Scientist: The surface this nanobody covers is mainly a helix and a neighbouring strand of S-adenosylmethionine decarboxylase proenzyme from Aquificota.

The target is MAKTLGVHIVADFYGCDSEILKSADKMAEVFEGAVKHANLNKLSSYYHQFEPFGATGVVVISESHLSFHTWPEHGYVAIDVYTCGDHENAFKAFDYIVEKLKPEKIEKEVHFRGVVNEEEEVTFCASVG

The starting binder is QVQLVESGGGLVQPRGSLRLSCAASGFTYPIYSMSWYRQAPGKEREMVSTIYRKSGDTNYSDSVKGRFTISRDNAKNTVYLHMNSLKPEDTAVYYCNANTALLDPWGQGTQVTVSS

Predicted starting complex, target first:
Amino acid sequence: MAKTLGVHIVADFYGCDSEILKSADKMAEVFEGAVKHANLNKLSSYYHQFEPFGATGVVVISESHLSFHTWPEHGYVAIDVYTCGDHENAFKAFDYIVEKLKPEKIEKEVHFRGVVNEEEEVTFCASVG
Amino acid sequence: QVQLVESGGGLVQPRGSLRLSCAASGFTYPIYSMSWYRQAPGKEREMVSTIYRKSGDTNYSDSVKGRFTISRDNAKNTVYLHMNSLKPEDTAVYYCNANTALLDPWGQGTQVTVSS
């Protein structure tokens, strides 16, 4: 039976509050909170504040990463959540971000990446509690 | 095909209790979590509570913490929202939602009215 190494959620959020999307600090609070809420193990992060507004950022986790890029003038943010640990944790992080940003519309795709055979010895990315 | 059906809404007095149910059917792909949302007239739909299928972990909005409890029965493919200490501001249509690998369907909703 085939097994997948990771899950990658990519999403387009429309109709978000532009004041949140303008600020790297506010977006950082959301993404740092998502990592903590989902019991993901943060390794590092970088957030960039655009002038006059807008932000892009990434959180590197032991299980892979989360990232975003905002277009506040359109109320839009592009988001990805990628984890090789327990797949449920990707959805926990995603749900947290949805609650904090309260988009009016979401377009989401879920990709299962790294299909491997059960007959082979495989080292998984460790789940971090 | 894929269907979520809410039930258990009704009229209740303040500080009363209700139990909502959401039965899921027709899913051929994994459900990762199920959630209750609510929408009062003239307001945006807001999250109330979420339960994760594998872990059983739960999450609640601040407005309902300590008063509402979400639970599940995986054998019946059903989630419940036990609502205690109800307030007039809890009056809303309550919707069930599933977060899945493919579609995130919604139920049609069940009305909860807390009289003054």

Colleague: Every structure and binding effect here is a model's prediction, with no assay behind it. Numbering is sequential along each chain, not antibody-style. Mutated residues are the binder's, and the partners they touch are the target's.

Scientist: Take leucine in place of Asn59, which grazes His37 from CDR2. Stronger or weaker?

Colleague: Neither; predicted binding is about equal, so Asn59 stays. Leucine rests against His37, Asp95 and Tyr96, but the extra contact brings no evident gain.

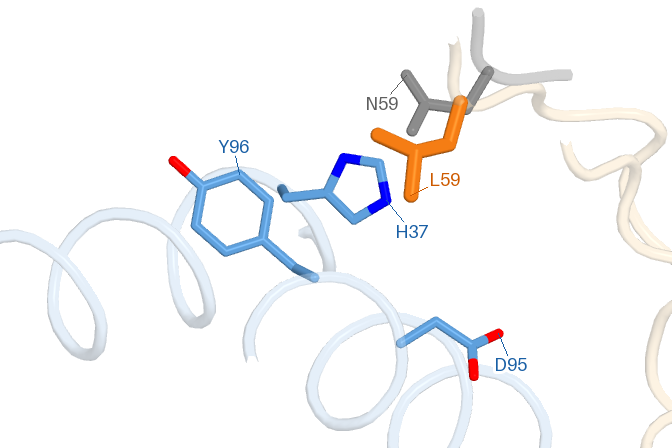
Leucine in place of Asn59 near His37, Asp95 and Tyr96, with the old side chain gray, the new orange and target residues blue. Here and below, any dashes link polar atoms that lie close in one sampled model; the discussion ignores those that don't recur across predictions.

Scientist: Asp57 in CDR2 forms a salt bridge with Lys92. How does phenylalanine there alter recognition?

Colleague: Predicted recognition worsens, and no reliable pose emerges. A neutral ring cannot replace that charge pairing, which may be why. Asp57 stays.

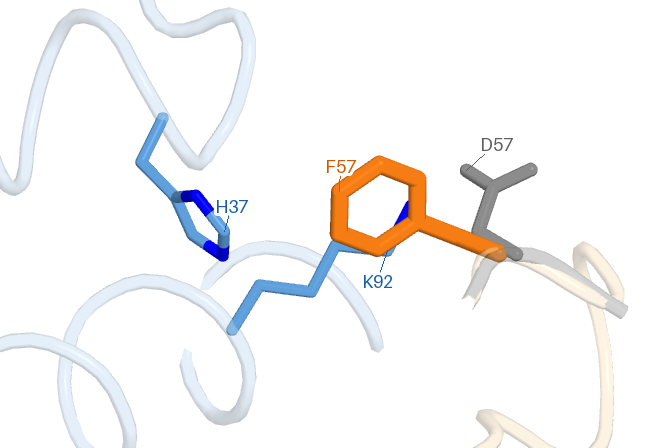
Phenylalanine in place of Asp57, overlaid on the earlier pose near His37 and Lys92.

Scientist: Ser55 in CDR2 makes backbone and side-chain hydrogen bonds with Glu88. What would you expect from aspartate?

Colleague: Expect weaker binding, with the placement uncertain. Two neighbouring acids probably repel, so serine remains.

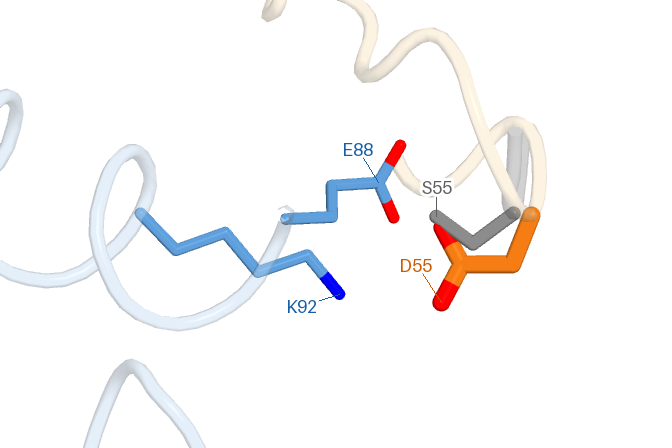
Aspartate in place of Ser55, overlaid on the earlier pose near Glu88 and Lys92.

Scientist: What is the impact of serine in place of Arg53, a CDR2 residue that only brushes Glu88?

Colleague: Predicted binding strength increases, making this the best design so far. Ser53 forms a backbone hydrogen bond with Glu88, and the binder's Ala101 gains contact with Val110. A smaller residue may let the loop settle closer.

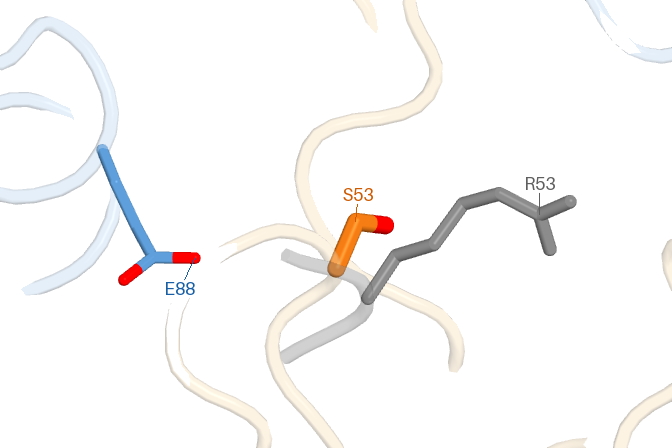
Serine in place of Arg53, beside Glu88.

Scientist: Tyr32 in CDR1 lies against Phe91. Tyr52 in CDR2 touches Glu88 and Lys92 and hydrogen-bonds to Asp95. How would serine in place of Tyr32, with phenylalanine in place of Tyr52, change the interaction?

Colleague: It would weaken it greatly, by prediction, leaving no trustworthy pose. Losing the first ring or the second's hydroxyl could be responsible. Both tyrosines stay.

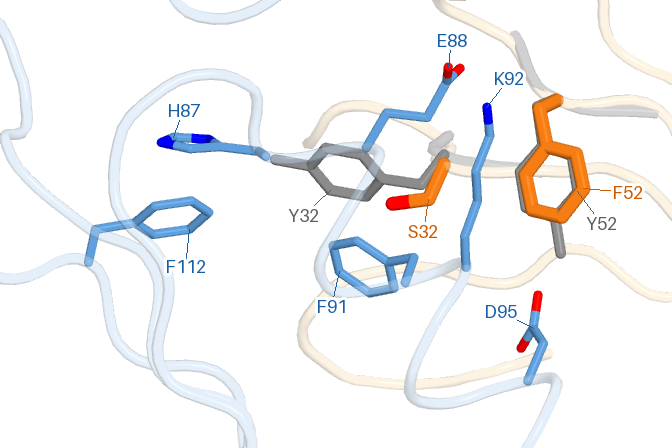
Serine in place of Tyr32 and phenylalanine in place of Tyr52, overlaid on the earlier pose near Glu88, Phe91, Lys92 and Asp95.

Scientist: Asp104 in CDR3 makes a salt bridge with Lys108. With glutamate there, is binding stronger or weaker?

Colleague: Much weaker in the model, with no dependable pose. The charge is unchanged, so the extra length may fit poorly. Aspartate is retained.

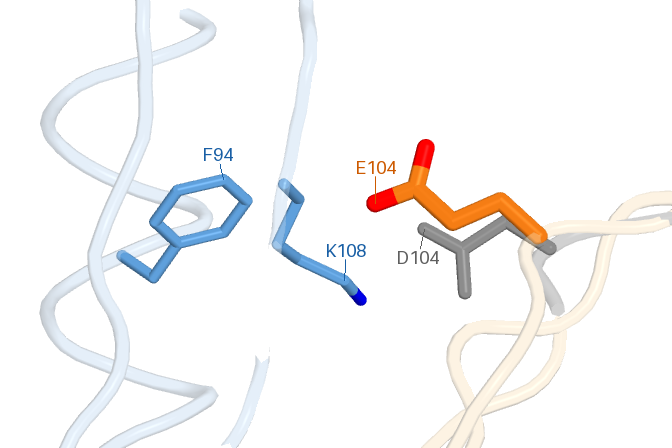
Glutamate in place of Asp104, overlaid on the earlier pose near Phe94 and Lys108.

Scientist: Neither Thr50 in CDR2 nor Leu102 in CDR3 keeps steady contact. How do arginine in place of Thr50 and isoleucine in place of Leu102 affect recognition?

Colleague: Predicted recognition improves greatly, and both enter the best design so far. Arg50 forms salt bridges with Asp95 and Glu99, while Ile102 still lacks a steady partner. The binder's framework Tyr37 gains a hydrogen bond to Glu99, though its Asn99 loses contact with Phe91 and Lys108. Pairing with two acids is a plausible explanation, but this step cannot separate the mutations.

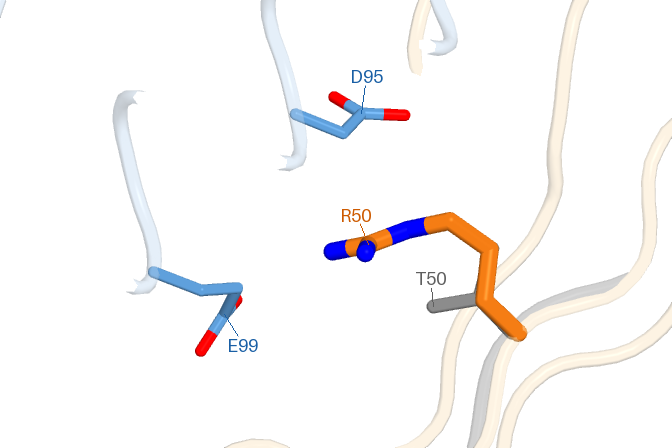
Arginine in place of Thr50, beside Asp95 and Glu99.

Scientist: With Arg50 bridging those acids and Asp104 paired with Lys108, what would you expect from lysine in place of Arg50 plus leucine in place of Asp104?

Colleague: Expect far weaker binding and no settled pose; neither is kept. Lysine may span two acids less well, and leucine cannot form a salt bridge. Either could matter.

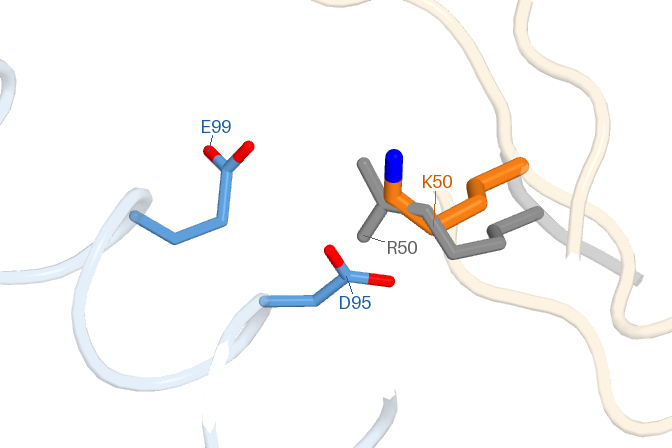
Lysine in place of Arg50, near Asp95 and Glu99.

Scientist: Tyr52 still meets Glu88, Lys92 and Asp95, while Ala101 in CDR3 nestles against Val110 and Phe112. What is the impact of asparagine in place of Tyr52 with valine in place of Ala101?

Colleague: Predicted strength falls sharply, and the placement is unreliable, so both are dropped. Asparagine lacks tyrosine's reach and valine might crowd the strand, but their effects are entangled.

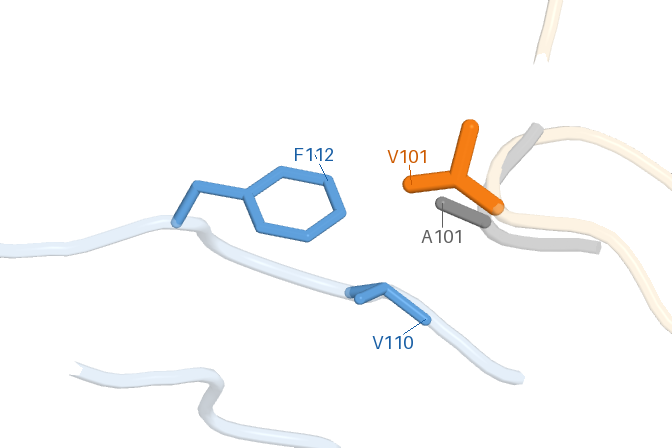
Valine in place of Ala101, overlaid on the earlier pose near Val110 and Phe112.

Scientist: How would glutamate in place of Arg50, the partner of Asp95 and Glu99, change the interaction?

Colleague: The model says it would weaken it severely, and finds no convincing pose. An acid facing two acids probably turns attraction into repulsion. Arg50 stays.

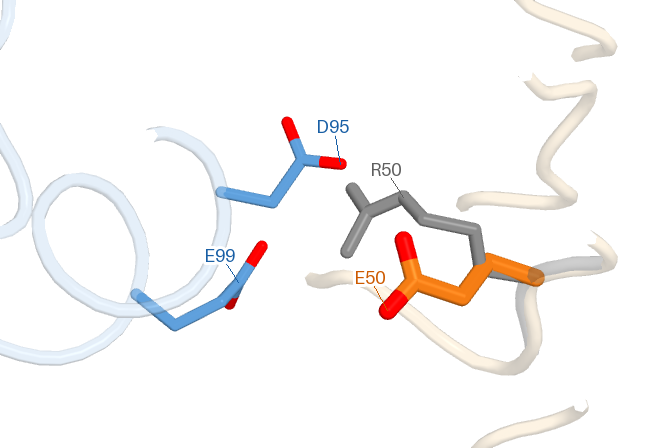
Glutamate in place of Arg50, overlaid on the earlier pose near Asp95 and Glu99.

Scientist: Now take aspartate in place of Ser55 on the current design, where serine still hydrogen-bonds to Glu88. Stronger or weaker?

Colleague: Much weaker, as predicted here, so serine stays. Aspartate keeps the backbone bond and gains a salt bridge with Lys92, but puts negative charge beside Glu88. The binder's Tyr52 also loses contact with Glu88, and its Lys54 packs against Glu88 instead of Asp86. Repulsion would fit both aspartate steps.

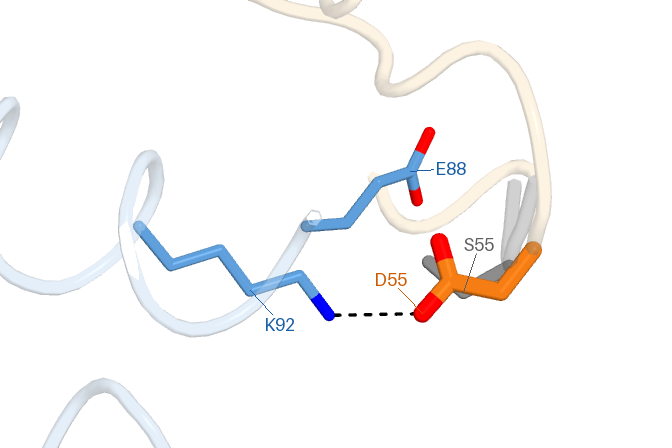
Aspartate in place of Ser55, beside Glu88 and Lys92.

Scientist: How does valine in place of Tyr52 alter recognition, given the tyrosine's contacts with Glu88, Lys92 and Asp95?

Colleague: Predicted recognition worsens greatly, with no firm pose, and Tyr52 remains. This mutation comes alone, so the position itself appears important. Every replacement tried lacks the hydroxyl-bearing ring that reaches Asp95.

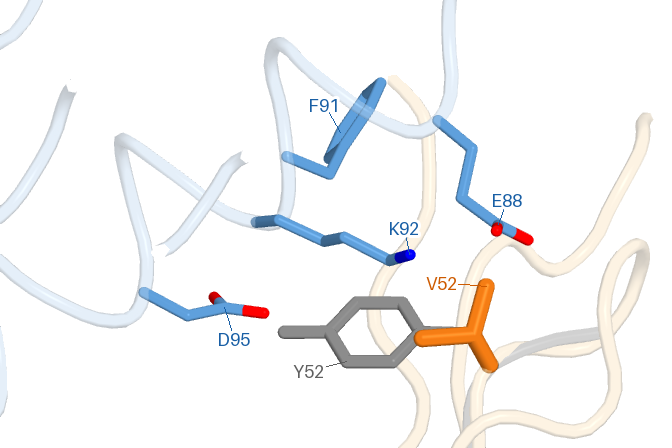
Valine in place of Tyr52, overlaid on the earlier pose near Glu88, Phe91, Lys92 and Asp95.

Scientist: Lys54 in CDR2 has a salt bridge with Asp86 and a backbone hydrogen bond with Glu88. What would you expect from alanine?

Colleague: Expect much weaker binding, so lysine stays. The backbone bond survives, but the salt bridge goes and the binder shifts. Lys54 probably anchors this edge.

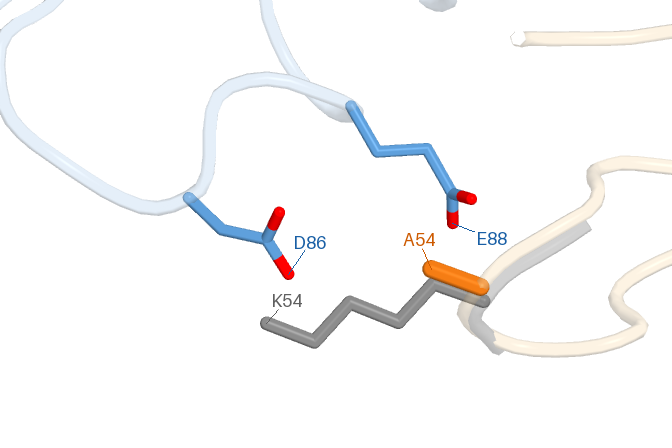
Alanine in place of Lys54, near Asp86 and Glu88.

Scientist: The binder's Asn99, in CDR3, now hydrogen-bonds to Asp95. What is the impact of arginine there?

Colleague: Predicted strength increases, and this becomes the best design so far. Arg99 lies against Phe91 and Phe94 and forms a salt bridge with Asp95, although the binder's Tyr32 loses contact with His87. A long, positively tipped side chain seems to suit aromatic rings beside an acid.

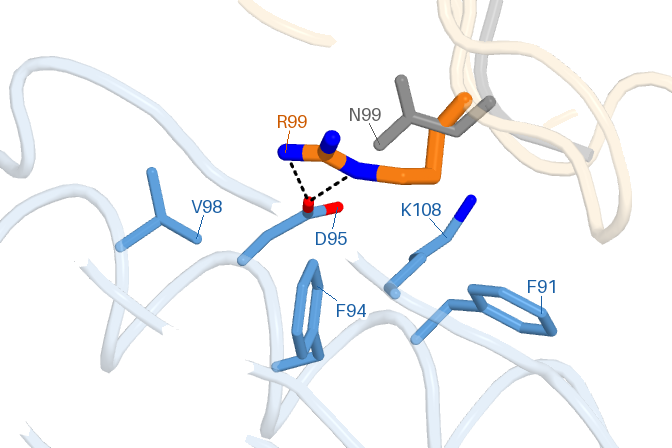
Arginine in place of Asn99, near Phe91, Phe94 and Asp95.

Scientist: Ser33 in CDR1 also hydrogen-bonds to Asp95. How would valine there change the interaction?

Colleague: It would weaken it markedly, the model predicts. Valine only skims Phe91 and Asp95, and probably leaves the acid short of a polar partner. Ser33 is kept.

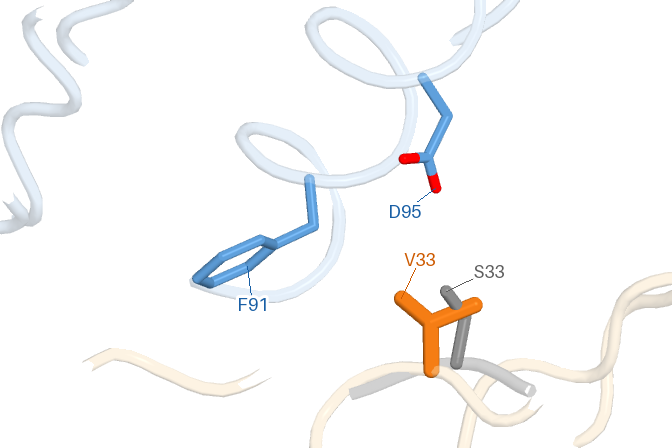
Valine in place of Ser33, near Phe91 and Asp95.

Scientist: Arg50 pairs with Asp95 and Glu99, and Arg99 meets Phe91, Phe94 and Asp95. With threonine in place of Arg50 and asparagine in place of Arg99, is binding stronger or weaker?

Colleague: Far weaker, by prediction, so both arginines stay. Thr50 hardly reaches Asp95, while Asn99 touches Phe91 and hydrogen-bonds to Asp95 and Lys108. Those bonds apparently cannot replace the lost salt bridges, even with Ile102 still present.

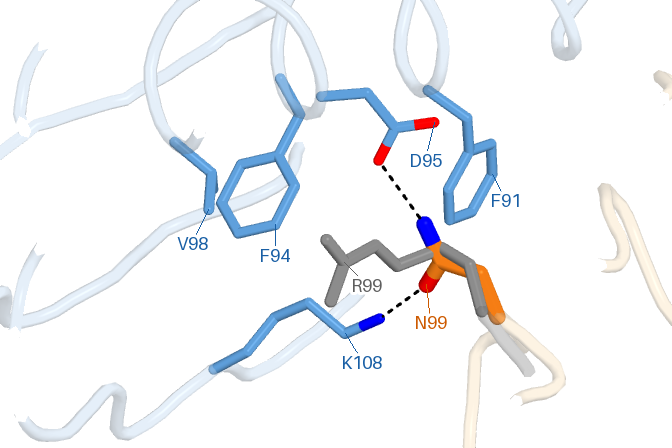
Asparagine in place of Arg99, near Phe91, Phe94, Asp95 and Lys108.

Scientist: Which design is best overall?

Colleague: The one carrying Arg50, Ser53, Arg99 and Ile102. It is predicted to bind far better than the start, with a confidently modelled interface.

Its sequence is QVQLVESGGGLVQPRGSLRLSCAASGFTYPIYSMSWYRQAPGKEREMVSRIYSKSGDTNYSDSVKGRFTISRDNAKNTVYLHMNSLKPEDTAVYYCNARTAILDPWGQGTQVTVSS

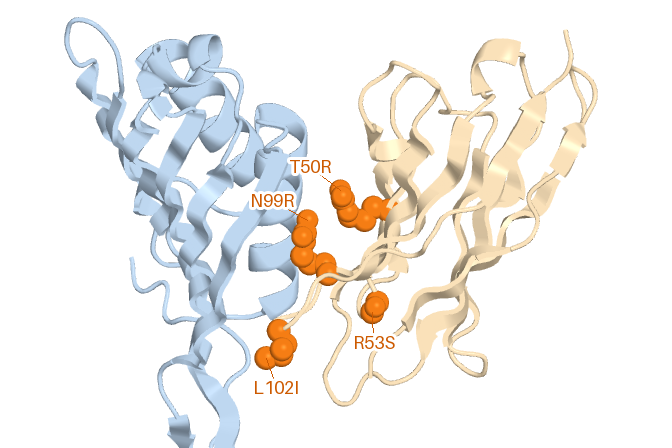
The final complex, with the target pale blue, the binder pale orange and side chains that differ from the start as orange spheres.

Scientist: So what does this target want from a binder?

Colleague: The predictions favor surrounding the target's Asp95 with positive charge and hydrogen-bond donors: the binder's Arg50, Arg99, Ser33 and Tyr52. Arg50 also reaches the target's Glu99, while Arg99 and Tyr32 cover its Phe91. Around these, they favor Lys54 facing Asp86, Asp57 facing Lys92, the short Asp104 facing Lys108, and serines at 53 and 55 near Glu88. Ala101 fits against the strand, though its role is never isolated. They argue against acids at binder positions 50 and 55, lengthening Asp104, and trading established polar contacts for hydrophobic side chains.